# Fitting a minibinder to spermine/spermidine acetyltransferase

Let's begin on the surface of our target, a bacterial spermine/spermidine acetyltransferase. The patch our binder covers includes a helix bearing small hydrophobic and acidic side chains, strands presenting arginine and tyrosine, and loops rich in small residues.

Here is the target: MNDIVQVHHVDASLREAVIALAVQPGQDIFVGTVADSLADVAVCSGSEALALLEKGEVVGYVRIDRTAAALAADALAVDAVALRSFLIDARHQGRGLGTHALGAIAGYVAGRHPDRKRILLTVNVRNEGAIRAYARAGYVDSGTLYHVGSAGPQRVLWSPLPPSNPPETS

Here is our starting binder, a helical protein of 70 residues: VSEELKQQYEETVEELARLFGVEARAIYTRGYKGAIAFLKKKAKENGTKEQKKLVKKAEKLAKKIAKAAQ

The two are predicted to dock like this:
């Protein structure tokens, strides 16, 4: 049942719910606010703000960028979509929902951006829990590090996108 | 409207990246507030009057776009 999590654009009806998502204590140093992410999406071409829903309830948030150049992995960034600001509400963690969400996000990206071959992301090297979660979801460490601001080095991870069915056109 | 302003912002940032000798992705990874702070720092260190004007233009565009999205 890979449709446990559903992906929707953050529209006006979902905005308040995604902003209200709670970050687990100890994770707030790695994740900026959803409000800041929404403001940045508004400024950046090719960015999409996505709500993650379970049974109609917003349980998470992710930003995707069609141009992975923002994550600075030269060869990997070609034909890649970048994941940024991924979080699952603290009240919903511990149930494997993050793995289901990553699967749903991959399906969304493959359908929405069928010209893309990879999902690419960065994760702080100190965020060992997130690194293990991405590894369980099939992400591969590129072996490169990237610096973003003063938060310290980030691992660059990637996953191939599945071959997409053509998106529903019409 | 909003998409045209985003294009103007991105063109301005990319021109500044060329002028400052930095890769555009180093700017984009910071979010727009961090990008503007980075560009202001570069302009303060070594920027011409024209480069400082472009940084102010980028900042005004980003703020206008962000305000319109609220």
């Amino acid at each position: 049942m890979n449709d446990i999590v559903q992906v929707h654009h953050v529209d006006a009806s979902l905005r308040e719910a995604v902003i209200a998502l709670a970050v687990q204590p100890g994770q707030d140093i790695f994740v900026g606010t959803v409000a800041d992410s929404l403001a940045d999406v508004a400024v950046c071409s090719g960015s999409e703000a996505l709500a993650l829903l379970e049974k109609g309830e917003v349980v998470g948030y992710v930003r995707i960028d069609r141009t992975a150049a923002a994550l600075a992995a030269d060869a990997l960034a070609v034909d890649a979509v970048a994941l940024r600001s991924f979080l699952i509400d603290a009240r919903h963690q511990g149930r494997g929902l993050g793995t289901h969400a990553l699967g749903a996000i991959a399906g969304y990206v493959a359908g929405r951006h069928p010209d893309r071959k990879r999902i690419l992301l960065t994760v702080n090297v100190r965020n060992e829990g997130a690194i293990r979660a991405y590894a369980r979801a099939g992400y591969v460490d590129s072996g490169t590090l990237y610096h973003v601001g003063s938060a310290g080095p980030q691992r660059v991870l990637w996953s191939p996108l599945p071959p997409s069915n053509p998106p529903e056109t019409s | 409207v909003s998409e045209e302003l985003k294009q103007q912002y991105e063109e301005t940032v990319e021109e500044l990246a060329r002028l400052f000798g930095v890769e555009a992705r180093a700017i984009y990874t910071r979010g727009y507030k961090g990008a503007i702070a980075f560009l202001k720092k570069k302009a303060k260190e070594n920027g011409t009057k024209e480069q400082k004007k472009l940084v102010k233009k980028a900042e005004k565009l980003a703020k206008k776009i962000a305000k319109a999205a609220q």

Every structure is computed, and every verdict on binding comes from a prediction about the interface rather than a measurement. Each design alters the best binder so far, the incumbent, and its substitutions carry forward only if it wins. The starting binder cannot be reliably placed on the target.

## K to Y at position 6, E to S at position 10, A to Q at position 69

We change the binder's K6 and E10 in helix 1 and A69 in helix 4, whose contacts are unknown. Against the incumbent, this design loses on predicted affinity. Its placement stays uncertain, so contacts cannot tell us why.

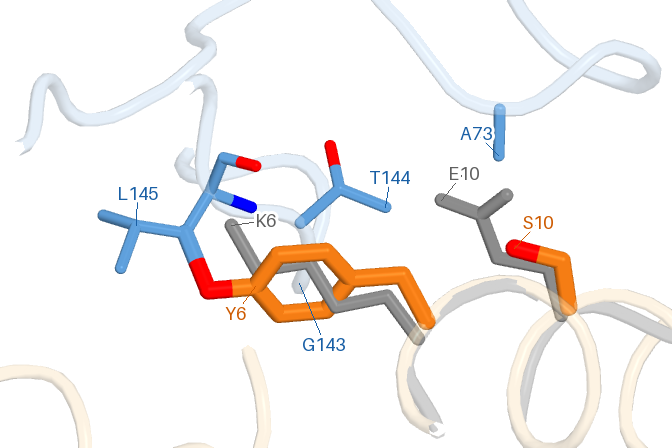
K to Y at position 6 and E to S at position 10, old binder overlaid on the new pose, with old side chains gray, new ones orange and target A73, G143, T144 and L145 blue. Here and below, any dashes link polar atoms that lie close in one sampled model; only those that persist from model to model count as bonds in the text.

## R to F at position 25, Y to F at position 28, A to K at position 62

The binder's R25 and Y28 in helix 2 and A62 in helix 4 have no known partners. Carrying these substitutions, it forms a weaker predicted interaction than the incumbent. Again, no dependable pose emerges.

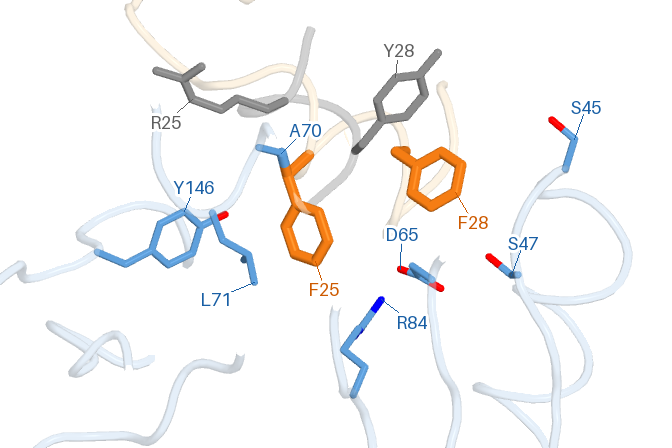
R to F at position 25 and Y to F at position 28, with target A70, R84 and Y146.

## E to R at position 3, A to L at position 26

Contacts are likewise unknown for the binder's E3 in helix 1 and A26 in helix 2. Predicted binding moves neither up nor down appreciably. Neither new side chain holds a target contact, which may be why.

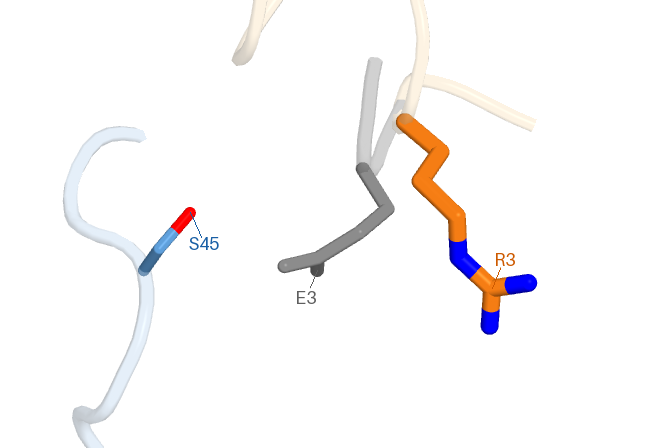
E to R at position 3, with target S45.

## R to M at position 25

Now the binder's R25, still unplaced, alone gives way to an uncharged chain. The substitution disfavors predicted binding. Losing the charge may matter, but we have no trustworthy pose to check.

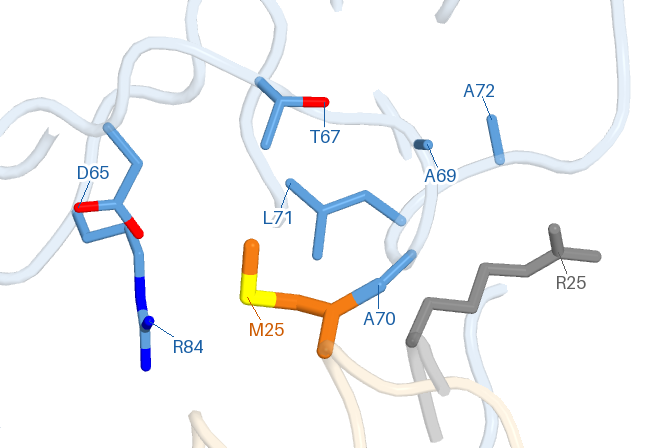
R to M at position 25, with target D65, A70 and R84.

## Y to H at position 9, R to E at position 30

We shrink a ring in helix 1 and reverse a charge in helix 2, neither with known contacts. With both in place, the binder is predicted to outperform the incumbent, and succeeds it.

Binder H9 rests against target V43 and hydrogen-bonds to its backbone, while binder E30 packs against and hydrogen-bonds to target Y146. Either could help anchor the pose; we cannot divide the credit.

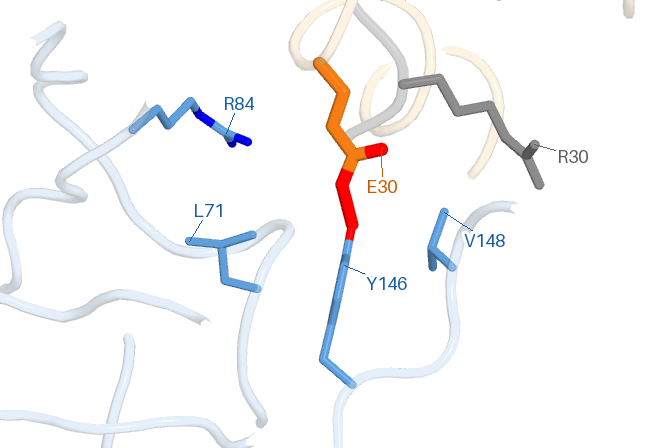
R to E at position 30, with target R84, Y146 and V148.

## I to T at position 36

The binder's I36, in helix 3, makes no lasting target contact. Against the incumbent, the threonine design loses heavily on predicted affinity. The pose becomes uncertain, perhaps because a small polar residue supports the helical bundle less well.

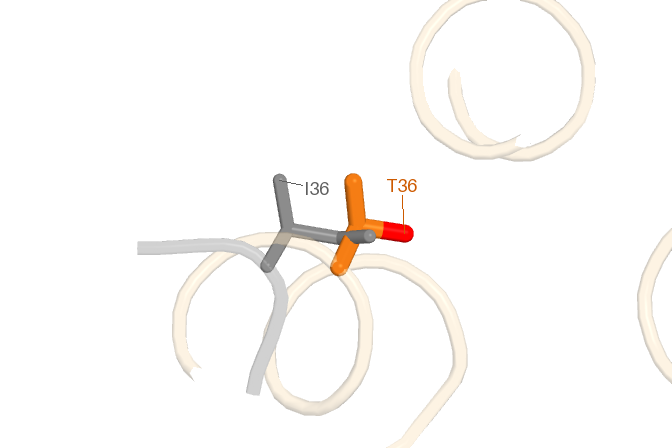
I to T at position 36, overlaid on the earlier pose, with no target residue nearby.

## Y to T at position 28, Q to D at position 70

Binder Y28 grazes target V43 and C44, and the terminal Q70 grazes target R15. With both replaced, the modelled interaction roughly matches the incumbent's.

Binder D70 forms a salt bridge with target R15, and the T28 backbone hydrogen-bonds to target R84. The binder's V1 and K6 gain packing on the target helix while its Y32 loses packing there, so gains and losses may cancel.

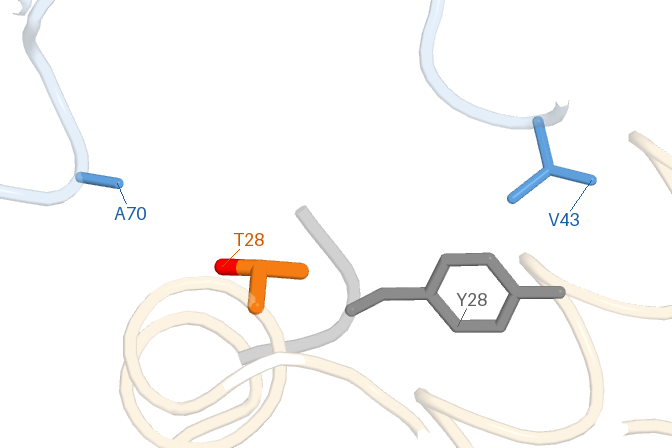
Y to T at position 28, with target V43 and A70.

## E to D at position 23

We shorten the binder's E23, a helix 2 residue without a stable target partner. The direction of predicted binding is sharply upward, and we have a new incumbent.

D23 finds no partner either. Elsewhere, binder V1, K6 and Y28 settle against target A42, V43 and C44 respectively, and binder Y32 loses its packing. Much of this also happens in the previous design, so contacts leave the gain largely unexplained.

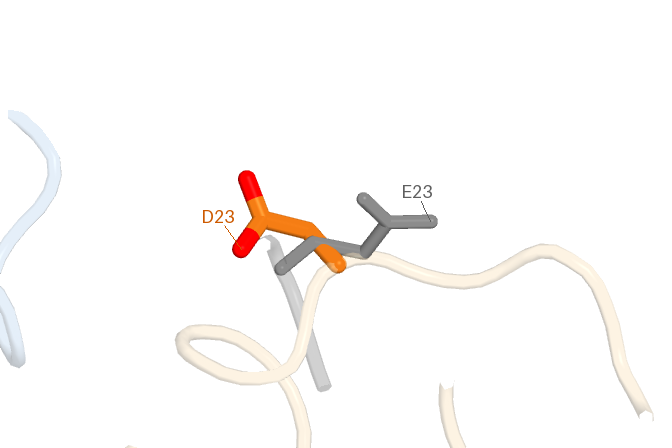
E to D at position 23, with no target residue nearby.

## R to L at position 25, Y to F at position 32

Binder R25 lies against target A69, and the backbone of binder Y32, in helix 3, hydrogen-bonds to target D40. Together, the substitutions strongly disfavor predicted binding. Yet the leucine meets target A69 and A70 and the backbone bond survives, leaving no evident cause.

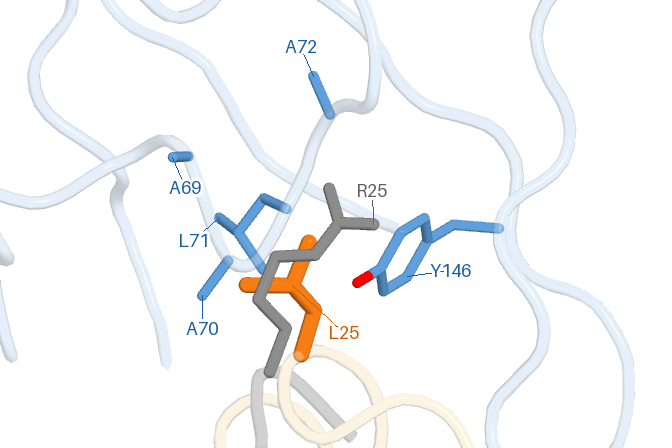
R to L at position 25, with target A69, A70 and Y146.

## R to K at position 25

Here binder R25, resting on target A69, trades one positive side chain for another. With lysine in place, the binder about matches the incumbent in predicted binding. Lysine only brushes target A69, A70, A72 and Y146, suggesting that arginine's closer packing contributes little.

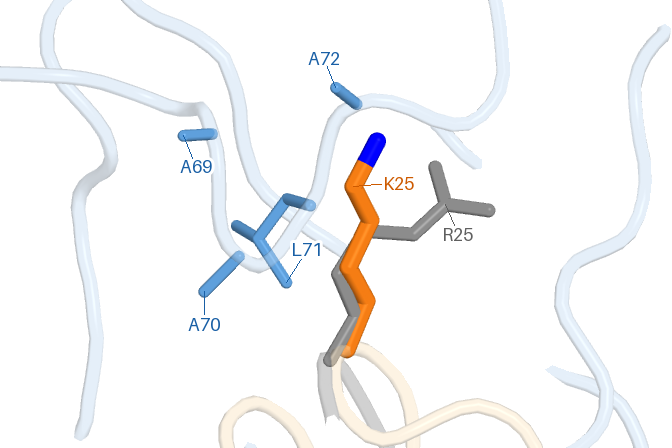
R to K at position 25, with target A69, A70 and A72.

## H to F at position 9, Y to F at position 32

Binder H9 sits against target V43, and binder Y32 has its backbone bond to target D40. The double phenylalanine design loses badly on predicted affinity. No reliable pose remains. Histidine's polar ring may be missed, though this pair cannot isolate it.

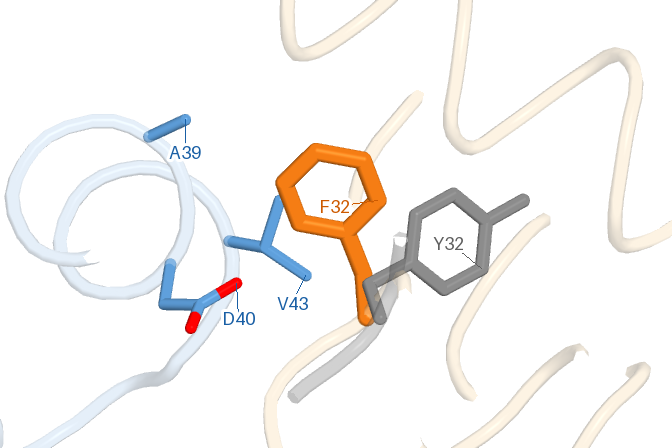
Y to F at position 32, with target A39, D40 and V43.

## K to V at position 6

The binder's K6 also leans on target V43. Carrying valine there, the binder forms a far weaker predicted interaction than the incumbent.

Valine just reaches target A42, the pose shifts, and binder Y28 loses its backbone bond to target R84. Lysine's length and charged tip may position helix 1 in a way that short, branched valine cannot.

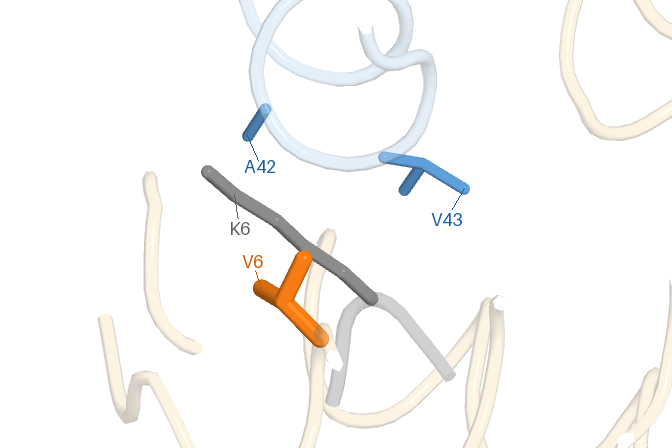
K to V at position 6, with target A42 and V43.

## V to E at position 22, R to L at position 25, Y to F at position 32

Binder V22, in helix 2, has no persistent contact; binder R25 and Y32 meet target A69 and D40 as before. Predicted binding moves upward, and all three substitutions join the incumbent.

Binder L25 now packs against target V148 and makes a backbone hydrogen bond to target Y146. Nearby, binder I27 gains a backbone bond to target R84, while binder Y28 and T29 rest on target A70 and T122.

The other two substitutions lose badly without E22, so glutamate makes the difference in this setting. It merely skims target V148, and may act by reseating helix 2 so that leucine finds this hydrophobic partner.

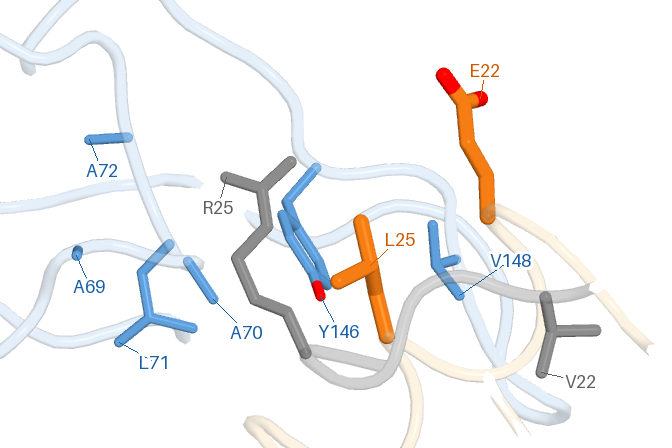
R to L at position 25 and V to E at position 22, with target Y146 and V148.

## L to M at position 5, E to P at position 30, F to W at position 38

Binder L5, in helix 1, has no regular partner. Binder E30 and F38, the latter in helix 3, cover target G149 and S150, with E30 hydrogen-bonding to that serine. These substitutions strongly disfavor predicted binding.

Methionine stays unengaged and tryptophan adds loop contacts. Proline gains a backbone bond to target R84 but gives up the serine bonds and may distort helix 2, making it a plausible but unproven cause.

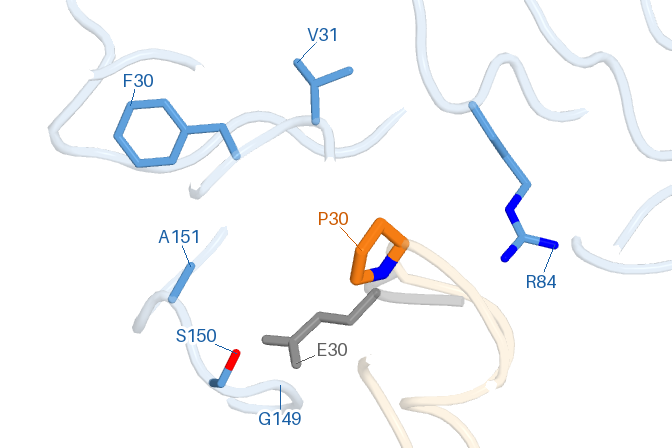
E to P at position 30, with target R84, G149 and S150.

## Y to F at position 28, A to Q at position 69

Binder Y28 and A69 rest on target A70 and A39, with backbone bonds to target R84 and R15, respectively. With both replaced, the binder is predicted to underperform the incumbent. Those contacts persist, and glutamine also reaches target A42, so the cause is unclear.

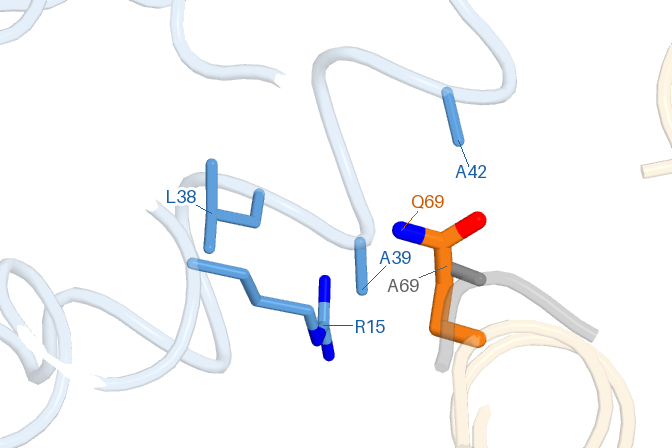
A to Q at position 69, with target R15, A39 and A42.

## K to M at position 6, H to Y at position 9, K to Y at position 33

Binder K6 and H9 share target V43, while binder K33, in helix 3, forms a salt bridge with target D36. This design loses by a wide margin on predicted affinity. Its placement becomes unreliable, plausibly because packing and charge pairing are disturbed together.

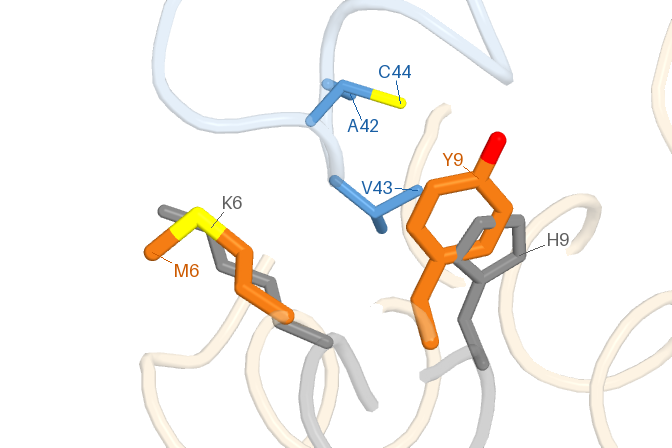
H to Y at position 9 and K to M at position 6, with target A42, V43 and C44.

## R to K at position 18

The binder's R18, in helix 1, has no consistent target contact. Carrying lysine, the binder forms a predicted interaction about equal to the incumbent's. Lysine is equally unengaged and keeps the charge, which probably explains the tie.

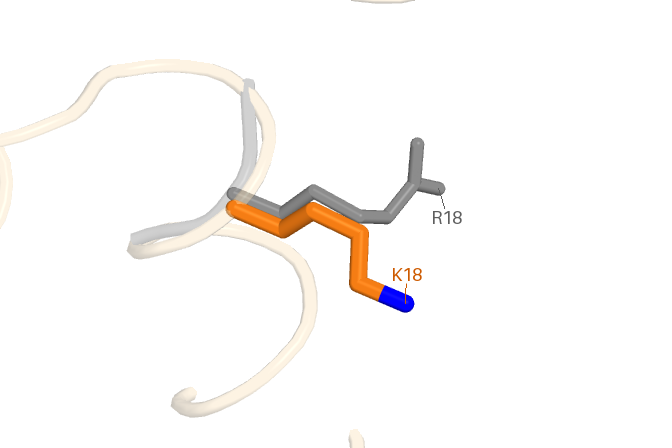
R to K at position 18, with no target residue nearby.

## A to V at position 26

Binder A26 lightly touches target Y146, V148 and G149. With valine, computed binding shows no clear direction. Valine packs against target G149 as binder E30 loses that contact, possibly an even trade.

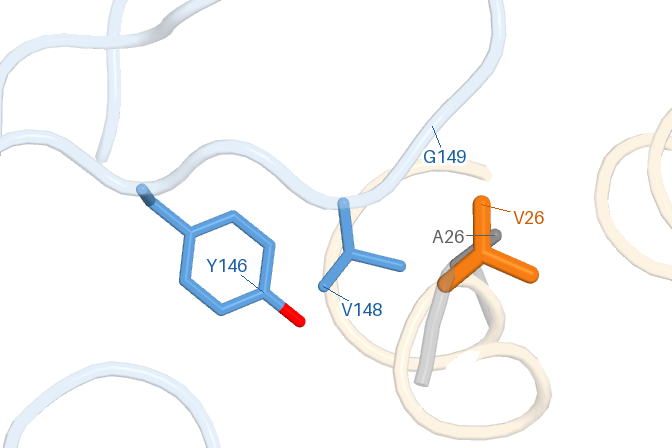
A to V at position 26, with target Y146, V148 and G149.

## H to V at position 9, A to L at position 26, A to V at position 66

Binder H9 rests on target V43, binder A26 skims the loop around target V148, and binder A66, in helix 4, grazes target A39. The substitutions greatly disfavor predicted binding.

Both valines keep their predecessors' contacts. Leucine presses on target V148 and G149, while binder E30 loses its bond to the target S150 backbone. Crowding at the loop or the missing histidine could be responsible.

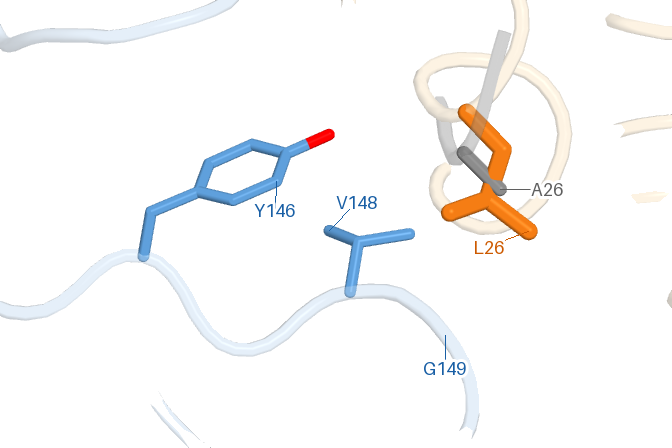
A to L at position 26, with target Y146, V148 and G149.

## What this target wants

The best design overall carries H9, E22, D23, L25, E30 and F32, and is predicted to bind far better than the start, with a confidently modelled interface.

Here is its sequence: VSEELKQQHEETVEELARLFGEDALAIYTEGFKGAIAFLKKKAKENGTKEQKKLVKKAEKLAKKIAKAAQ

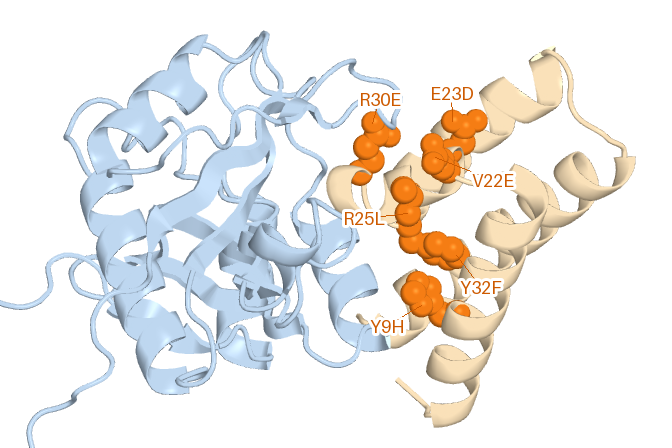
The final complex, target pale blue and binder pale orange, with side chains that differ from the start as orange spheres.

Along the target helix, the predictions favor the binder's long K6, polar aromatic H9 and hydrophobic I65 around target V43, with a positive residue at binder position 33 facing target D36. Across the strands, they favor backbone hydrogen bonds from helix 2 to target R84 and Y146. At the loop, they favor binder L25 against target V148, provided binder E22 accompanies it, and the binder's hydrogen-bonding E30 and aromatic F38 over target G149 and S150. Several of these preferences rest on contacts or grouped substitutions alone.

Away from the interface, the predictions favor aspartate at binder position 23 and isoleucine over threonine at 36. They advise against valine at 6 and, less directly, against replacing H9, putting proline at 30 or crowding the target loop from 26. Above all, they give us no reason to count an added contact as an improvement in itself.